The Hpt domain protein from Symmachiella posed a problem of mixed chemistry. Its largely helical site set aromatic and aliphatic side chains among acidic ones, so a binder had to cover nonpolar surface while leaving nearby carboxylates with water or a polar partner.

Target sequence: MNSTQTSGPIFSDFADDPDFEDLLEMFAETVGERRVLLQQQFRAGNVDDMRVTAHQLKGAGGGYGFDGLSSVAAELEQACKENDIDRVGQSLDTVLEYMGRIQA

Starting minibinder, 63 residues: SAKFSFILFLIFPLFLEQVSQILAREDGEARRRRIRRITSRFTRLVRRVREKEAEEREREREQ

The predicted pose of the binder on its target:
């Protein structure tokens, strides 16, 4: 069940190690930029561009200690591959919520 | 050490991704300025990681 209420912040598996702090901060900034990009792509109807962006998020998420990002991005990528616009919108909402919760 | 090698392993794909985005979205002088800025930031990050690695090796020799 999707909730419209904000859940708490999401931290990387590596968040407790200060040696990762700068790397995770830069990753979080990249996630923020990709969040804006996905919104722009959706407004423009550019579903194939969204597929590429989702694919990149799926591939990157786990490596930086955000397995949940990889999971939600995979759903969006699949919806884009199928060109199922209703499913794209629904999975995008989930991805954007997750990305908005990420903190370094 | 394995930790610092892993951090360095993650830095380069992140840098390459950011450069790729700049190349896709910007052109001209704005592109050059942003690439210089991001390159400088990543260079400083790599320097800090190597400094921490060197400090760790020094502590291990003193044991």

All structures and outcomes described here were predicted by computation, and none was measured. Initially, the binder's first helix lay across target Phe20, Leu23, Met26 and Tyr64, while its second offered basic side chains to target Asp19, Asp22 and Glu29. Each mutant was made from, and compared with, the best design so far, called the incumbent.

## Mutant 1: Arg48Ser

Arg48Ser, in the second helix, was far inferior by the score. Arginine had formed a salt bridge with target Asp22, which the short, neutral serine could not reproduce, and the binder could no longer be placed reliably.

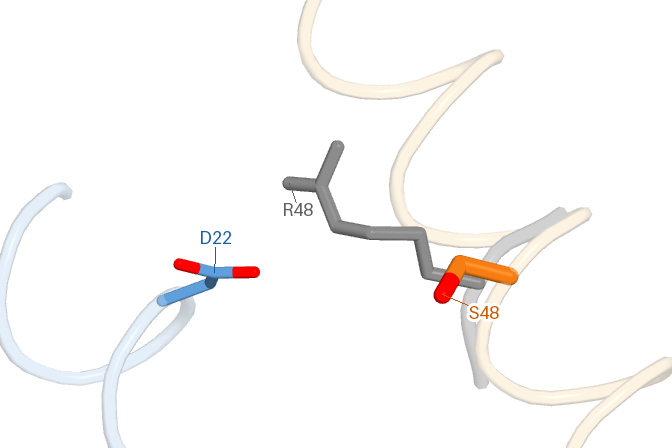
Arg48Ser is overlaid on the earlier pose near target Asp22, with the old side chain gray, the new one orange and target residues blue. Each close-up shows one of several predicted models, with close polar atoms joined by dashes; the text follows the consensus of the predictions, so the two can differ.

## Mutant 2: Arg41Gln

The score put Arg41Gln far below the incumbent. This second-helix arginine had paired with target Glu29 and rested against Met26. With glutamine, the binder adopted a different pose, in which the new amide hydrogen-bonded to the backbone of target Asp19 and Leu23. The charge pair had probably helped to set the binder's orientation.

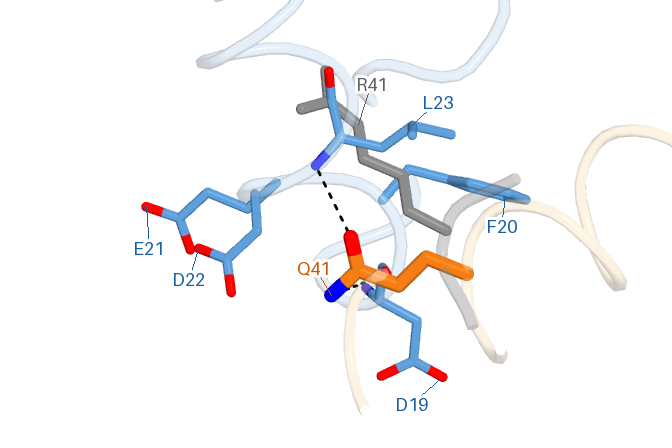
Arg41Gln is shown near target Asp19 through Leu23, with the old binder overlaid on the new pose.

## Mutant 3: Lys52Arg

Lys52Arg was superior by the score and became the incumbent. The second helix kept its salt bridge to target Asp19, perhaps with better geometry from arginine's broad guanidinium group. Elsewhere, binder Ile11 gained contact with target Leu23, while binder Glu17 and Phe42 lost their packing against target Arg34 and Met26, respectively.

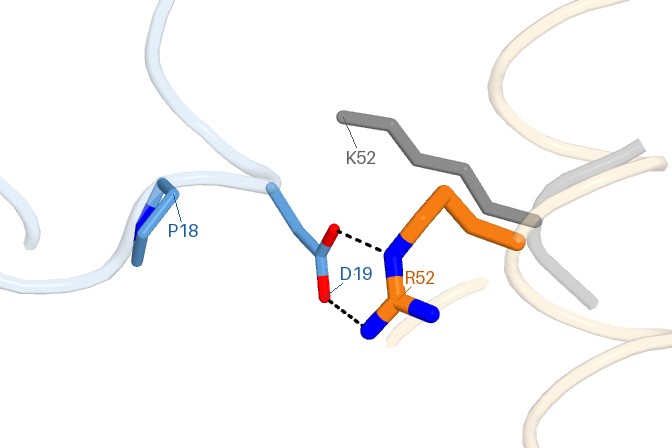
Lys52Arg is shown beside target Pro18 and Asp19.

## Mutant 4: Leu45Tyr

Leu45Tyr proved far inferior. Leucine had leaned from the second helix against target Asp22, whereas tyrosine yielded no dependable complex. Its larger ring may have been hard to accommodate there.

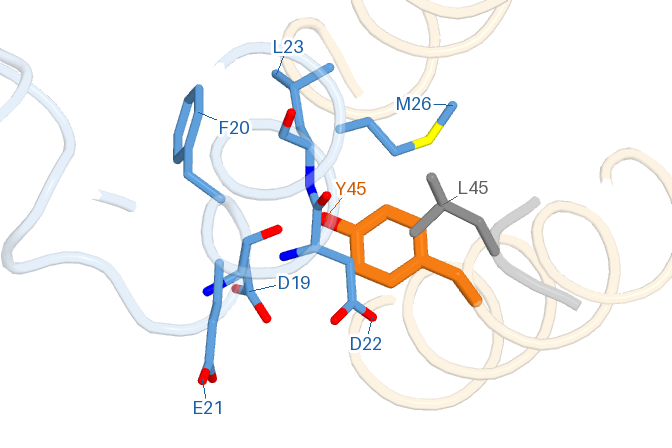
Leu45Tyr is overlaid on the earlier pose near target Asp22, Leu23 and Met26.

## Mutant 5: Ile11Val and Arg52Tyr

Together, Ile11Val and Arg52Tyr were far inferior by the score. One shortened a first-helix side chain touching target Leu23, and the other removed the charge paired with target Asp19. The binder's placement became uncertain, and this mutant could not separate the two effects.

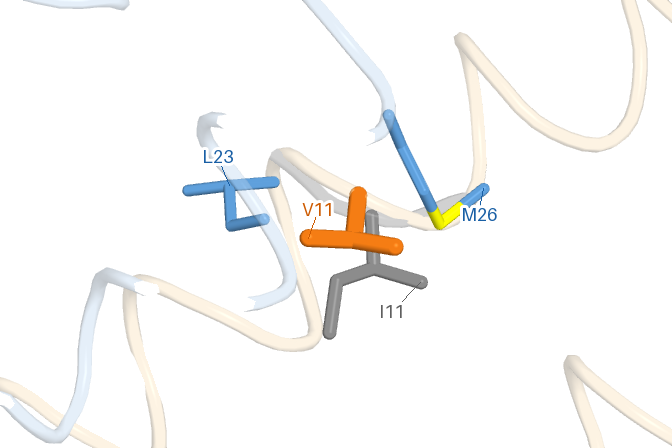
Ile11Val is overlaid on the earlier pose near target Leu23 and Met26.

## Mutant 6: Glu17Asp and Leu45Glu

Combining Glu17Asp with Leu45Glu gave a far inferior design with no settled pose. The first substitution shortened the acid paired with target Arg34, while the second put a negative charge where leucine had met target Asp22. Repulsion at Asp22 was a plausible cause, though it was not tested alone.

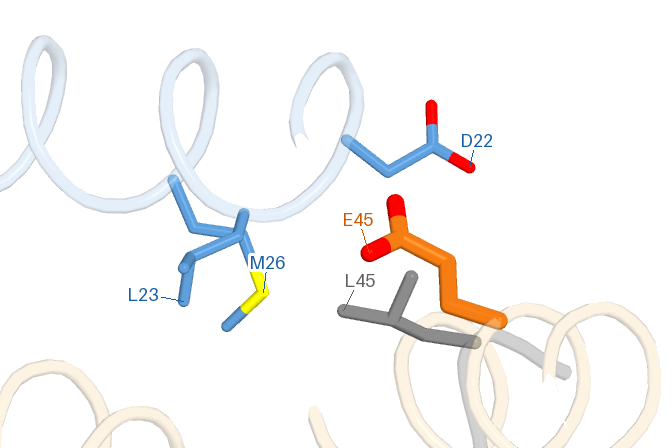
Leu45Glu is overlaid on the earlier pose near target Asp22, Leu23 and Met26.

## Mutant 7: Lys3His and Arg52Met

By the score, Lys3His with Arg52Met was far inferior. Lys3, in the binder's first helix, had bridged target Asp17 and Asp19, and binder Arg52 had also engaged Asp19. Methionine is neutral and histidine mostly so, and the lack of countercharge may explain why no reliable complex emerged.

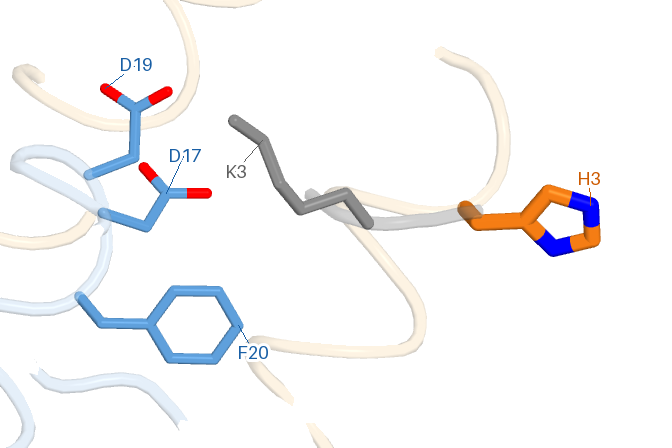
Lys3His is overlaid on the earlier pose near target Asp17, Asp19 and Phe20.

## Mutant 8: Phe6Asn

Phe6Asn scored about level with the incumbent and was not kept. The first-helix ring had lain against target Phe14 and Phe20, whereas asparagine found no lasting partner. Binder Gln18 also lost its hydrogen bond to target Thr30. The contacts did not explain why these losses cost so little.

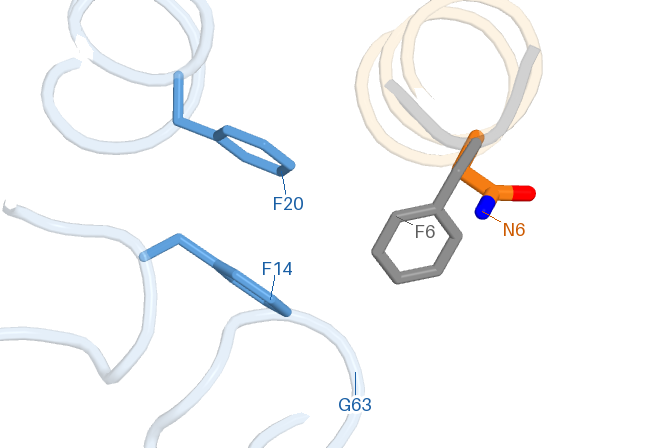
Phe6Asn is shown with target Phe14, Phe20 and Gly63.

## Mutant 9: Glu17Asp and Leu45Ile

Glu17Asp with Leu45Ile was superior by the score, and both joined Arg52 in the incumbent. Aspartate preserved the salt bridge to target Arg34. Isoleucine, which branches closer to the backbone than leucine, touched target Met26 as well as Asp22.

Binder Ile11 also reached target Met26, binder Gln18 moved its hydrogen bond from target Thr30 to Glu29, and binder Leu10 lost a contact with target Gly63. Better cover of the nonpolar methionine might have helped, but this comparison could credit neither substitution alone.

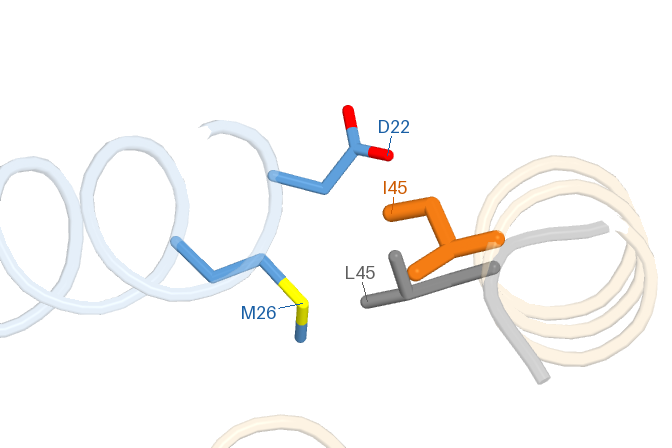
Leu45Ile is shown beside target Asp22 and Met26.

## Mutant 10: Pro13Ile and Arg41Phe

The mutant carrying Pro13Ile and Arg41Phe was far inferior. Binder position 13 only grazed target Tyr64 with either side chain. Phenylalanine contacted target Met26 but gave up the salt bridge to Glu29, which also lost its hydrogen bond from binder Gln18. Leaving that carboxylate without these partners seemed the likelier cause.

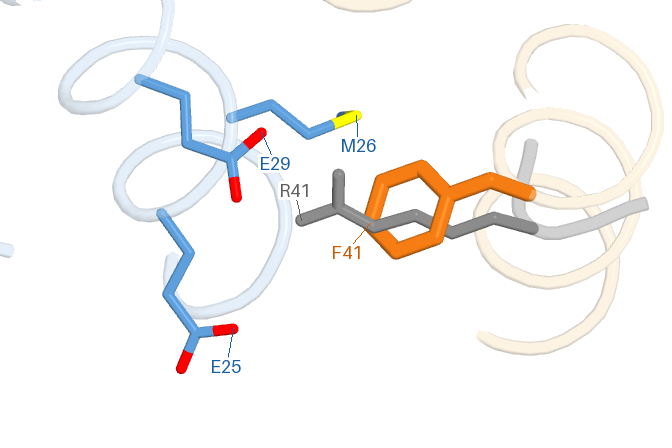
Arg41Phe is shown with target Glu25, Met26 and Glu29.

## Mutant 11: Leu10Trp

Leu10Trp was far inferior by the score. This first-helix leucine had nestled against target Leu23 and Tyr64, with a backbone hydrogen bond to the latter. Tryptophan left the pose unresolved, suggesting that its indole was too bulky for the space.

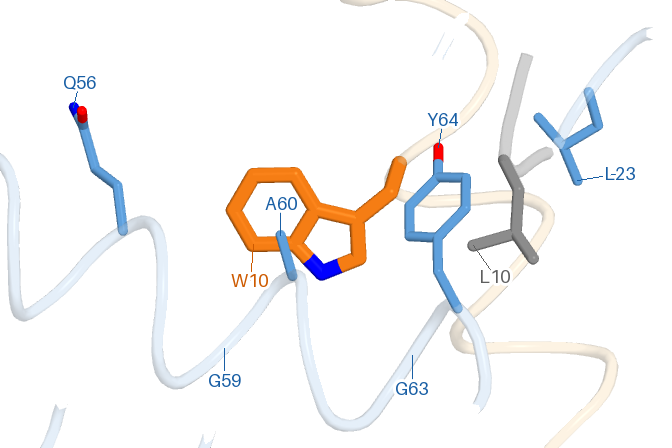
Leu10Trp is shown with target residues including Leu23, Gly63 and Tyr64.

## Mutant 12: Asp17Phe

Asp17Phe left the score about unchanged, so the incumbent stood. The binder exchanged its salt bridge to target Arg34 for packing against target Thr30, Glu33 and Arg34. Contact with the carbon portions of these polar residues apparently compensated for the lost charge pair.

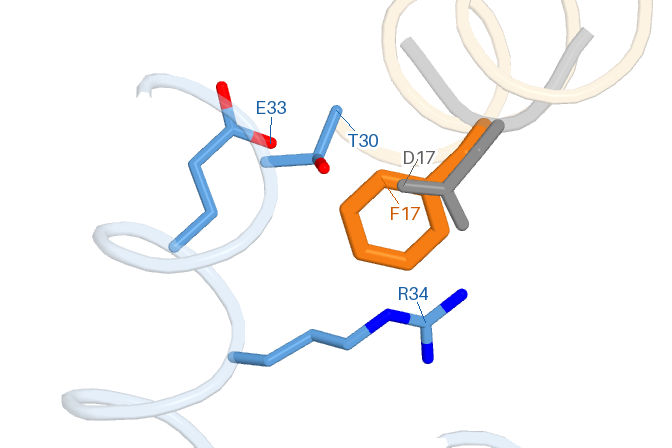
Binder Asp17Phe is shown beside target Thr30, Glu33 and Arg34.

## Mutant 13: Ile45Leu

The reversion Ile45Leu was inferior by the score. Leucine still touched target Asp22 but no longer Met26. Binder Ile11 also lost Met26, and binder Gln18 lost its bond to target Glu29. Because binder Asp17 remained, this comparison isolated an advantage of isoleucine, probably arising from its shape.

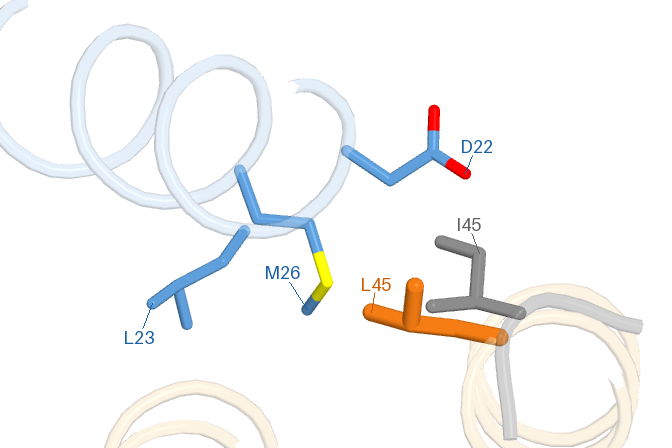
Ile45Leu is shown with target Asp22, Leu23 and Met26.

## Mutant 14: Phe6Trp and Leu14Met

Pairing Phe6Trp with Leu14Met produced a far inferior mutant with no trustworthy placement. Binder Phe6 had met target Phe14 and Phe20, while binder Leu14 had sat among target Met26, Phe27, Thr30 and Tyr64. The larger ring, the more flexible methionine or both could have disturbed the fit of the first helix.

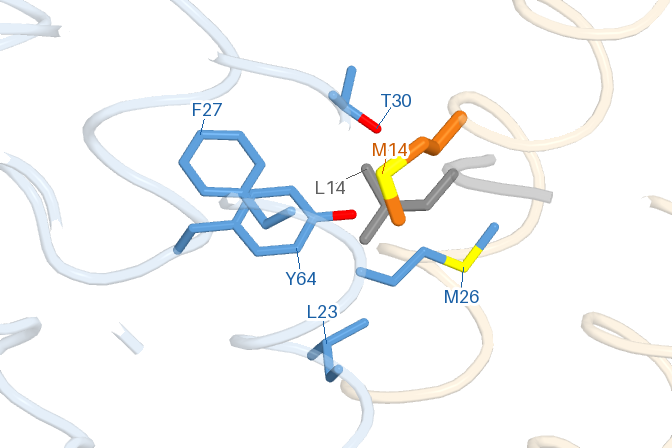
Leu14Met is shown among target Leu23, Met26, Phe27, Thr30 and Tyr64.

## Mutant 15: Ile11Val

Alone, Ile11Val roughly tied with the incumbent and was not adopted. Valine kept contact with target Leu23 but lost Met26, and binder Arg34 gained a salt bridge to target Glu33. This tolerance pointed toward Arg52Tyr as the problem in mutant 5, although the background had since changed.

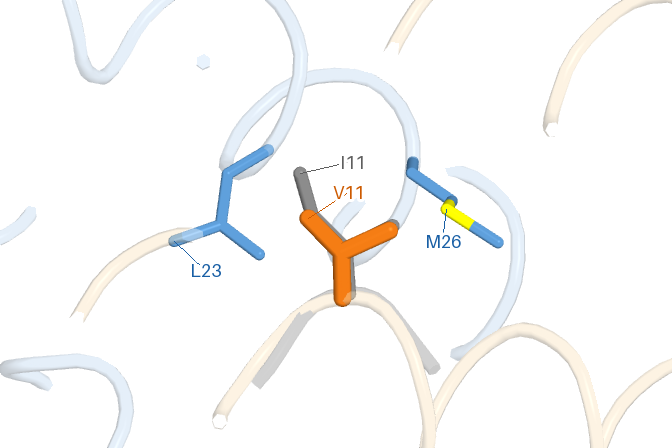
Ile11Val is shown beside target Leu23 and Met26.

## Mutant 16: Gln21Ala and Arg48Lys

Gln21Ala with Arg48Lys was comparable by the score, and neither was carried forward. Binder position 21 went from brushing target Arg34 to brushing Glu33. Lysine maintained the salt bridge to target Asp22, which, set against the serine result, suggested that a long, positive side chain was what mattered.

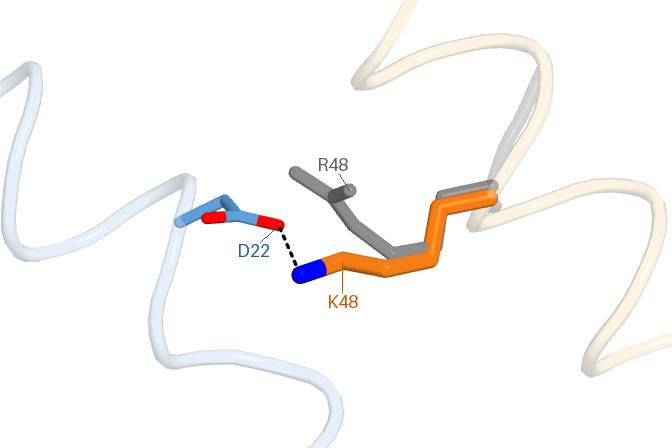
Arg48Lys is shown beside target Asp22.

## Mutant 17: Gln18Lys and Ile45Tyr

Gln18Lys and Ile45Tyr were jointly far inferior. Lysine replaced the hydrogen bond to target Glu29 with a salt bridge to Glu33. Tyrosine lost target Met26, lay against Asp22 and Leu23, and hydrogen-bonded to the Asp19 backbone. The result echoed the earlier tyrosine at binder position 45, although lysine might have contributed.

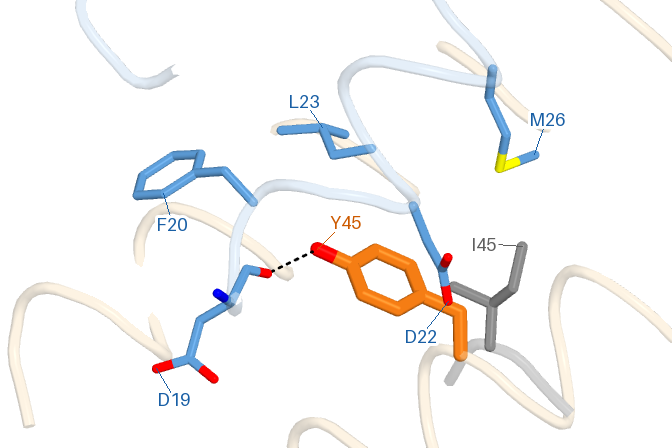
Ile45Tyr is shown among target Asp19, Phe20, Asp22, Leu23 and Met26.

## Mutant 18: Asp17Asn and Arg41Lys

With Asp17Asn and Arg41Lys, the binder was far inferior by the score and had no well-defined pose. The original residues had formed salt bridges with target Arg34 and Glu29, respectively. Since binder position 17 had tolerated neutral phenylalanine, suspicion fell on lysine's shorter reach, but that substitution was not isolated.

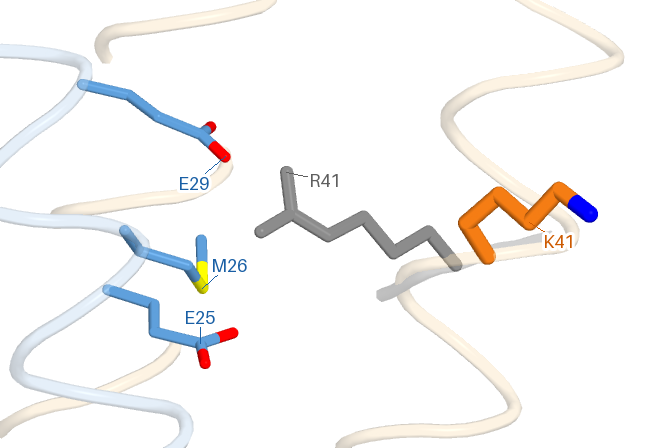
Arg41Lys is overlaid on the earlier pose near target Glu25, Met26 and Glu29.

## The final design and its interface

The best design was mutant 9, which carried Glu17Asp, Leu45Ile and Lys52Arg. It was far superior to the start by the score, and its interface was predicted with confidence.

Final sequence: SAKFSFILFLIFPLFLDQVSQILAREDGEARRRRIRRITSRFTRIVRRVREREAEEREREREQ

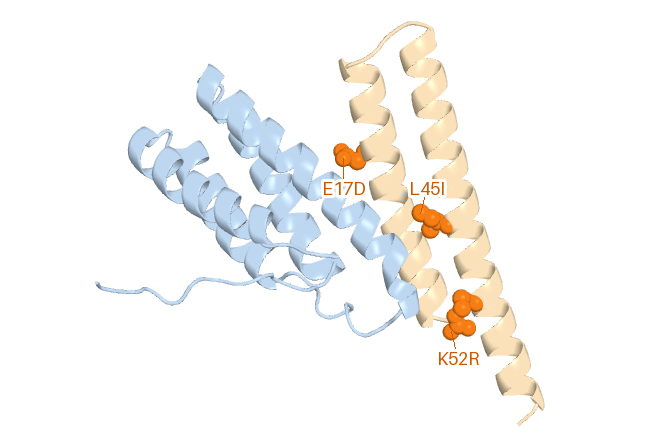
The final complex is shown with the target pale blue, the binder pale orange and the side chains that differ from the start as orange spheres.

The predictions favored an aliphatic center bordered by positive charge. Binder Leu10 and Leu14 covered the patch around target Leu23, Phe27 and Tyr64, and isoleucine was the preferred residue tried at binder position 45, beside target Asp22 and Met26. Around them, binder Arg41 paired with target Glu29, arginine or lysine at 48 with target Asp22, and arginine, in preference to lysine, at 52 with target Asp19. Binder Lys3 also met the acidic edge, though it was never varied alone.

Binder positions 6, 11, 17 and 21 were more forgiving, accepting asparagine, valine, phenylalanine and alanine, respectively. The predictions argued against removing the basic partners of the target's acids, against bulky aromatics at binder positions 10 and 45 and, less directly, against placing an acid opposite target Asp22.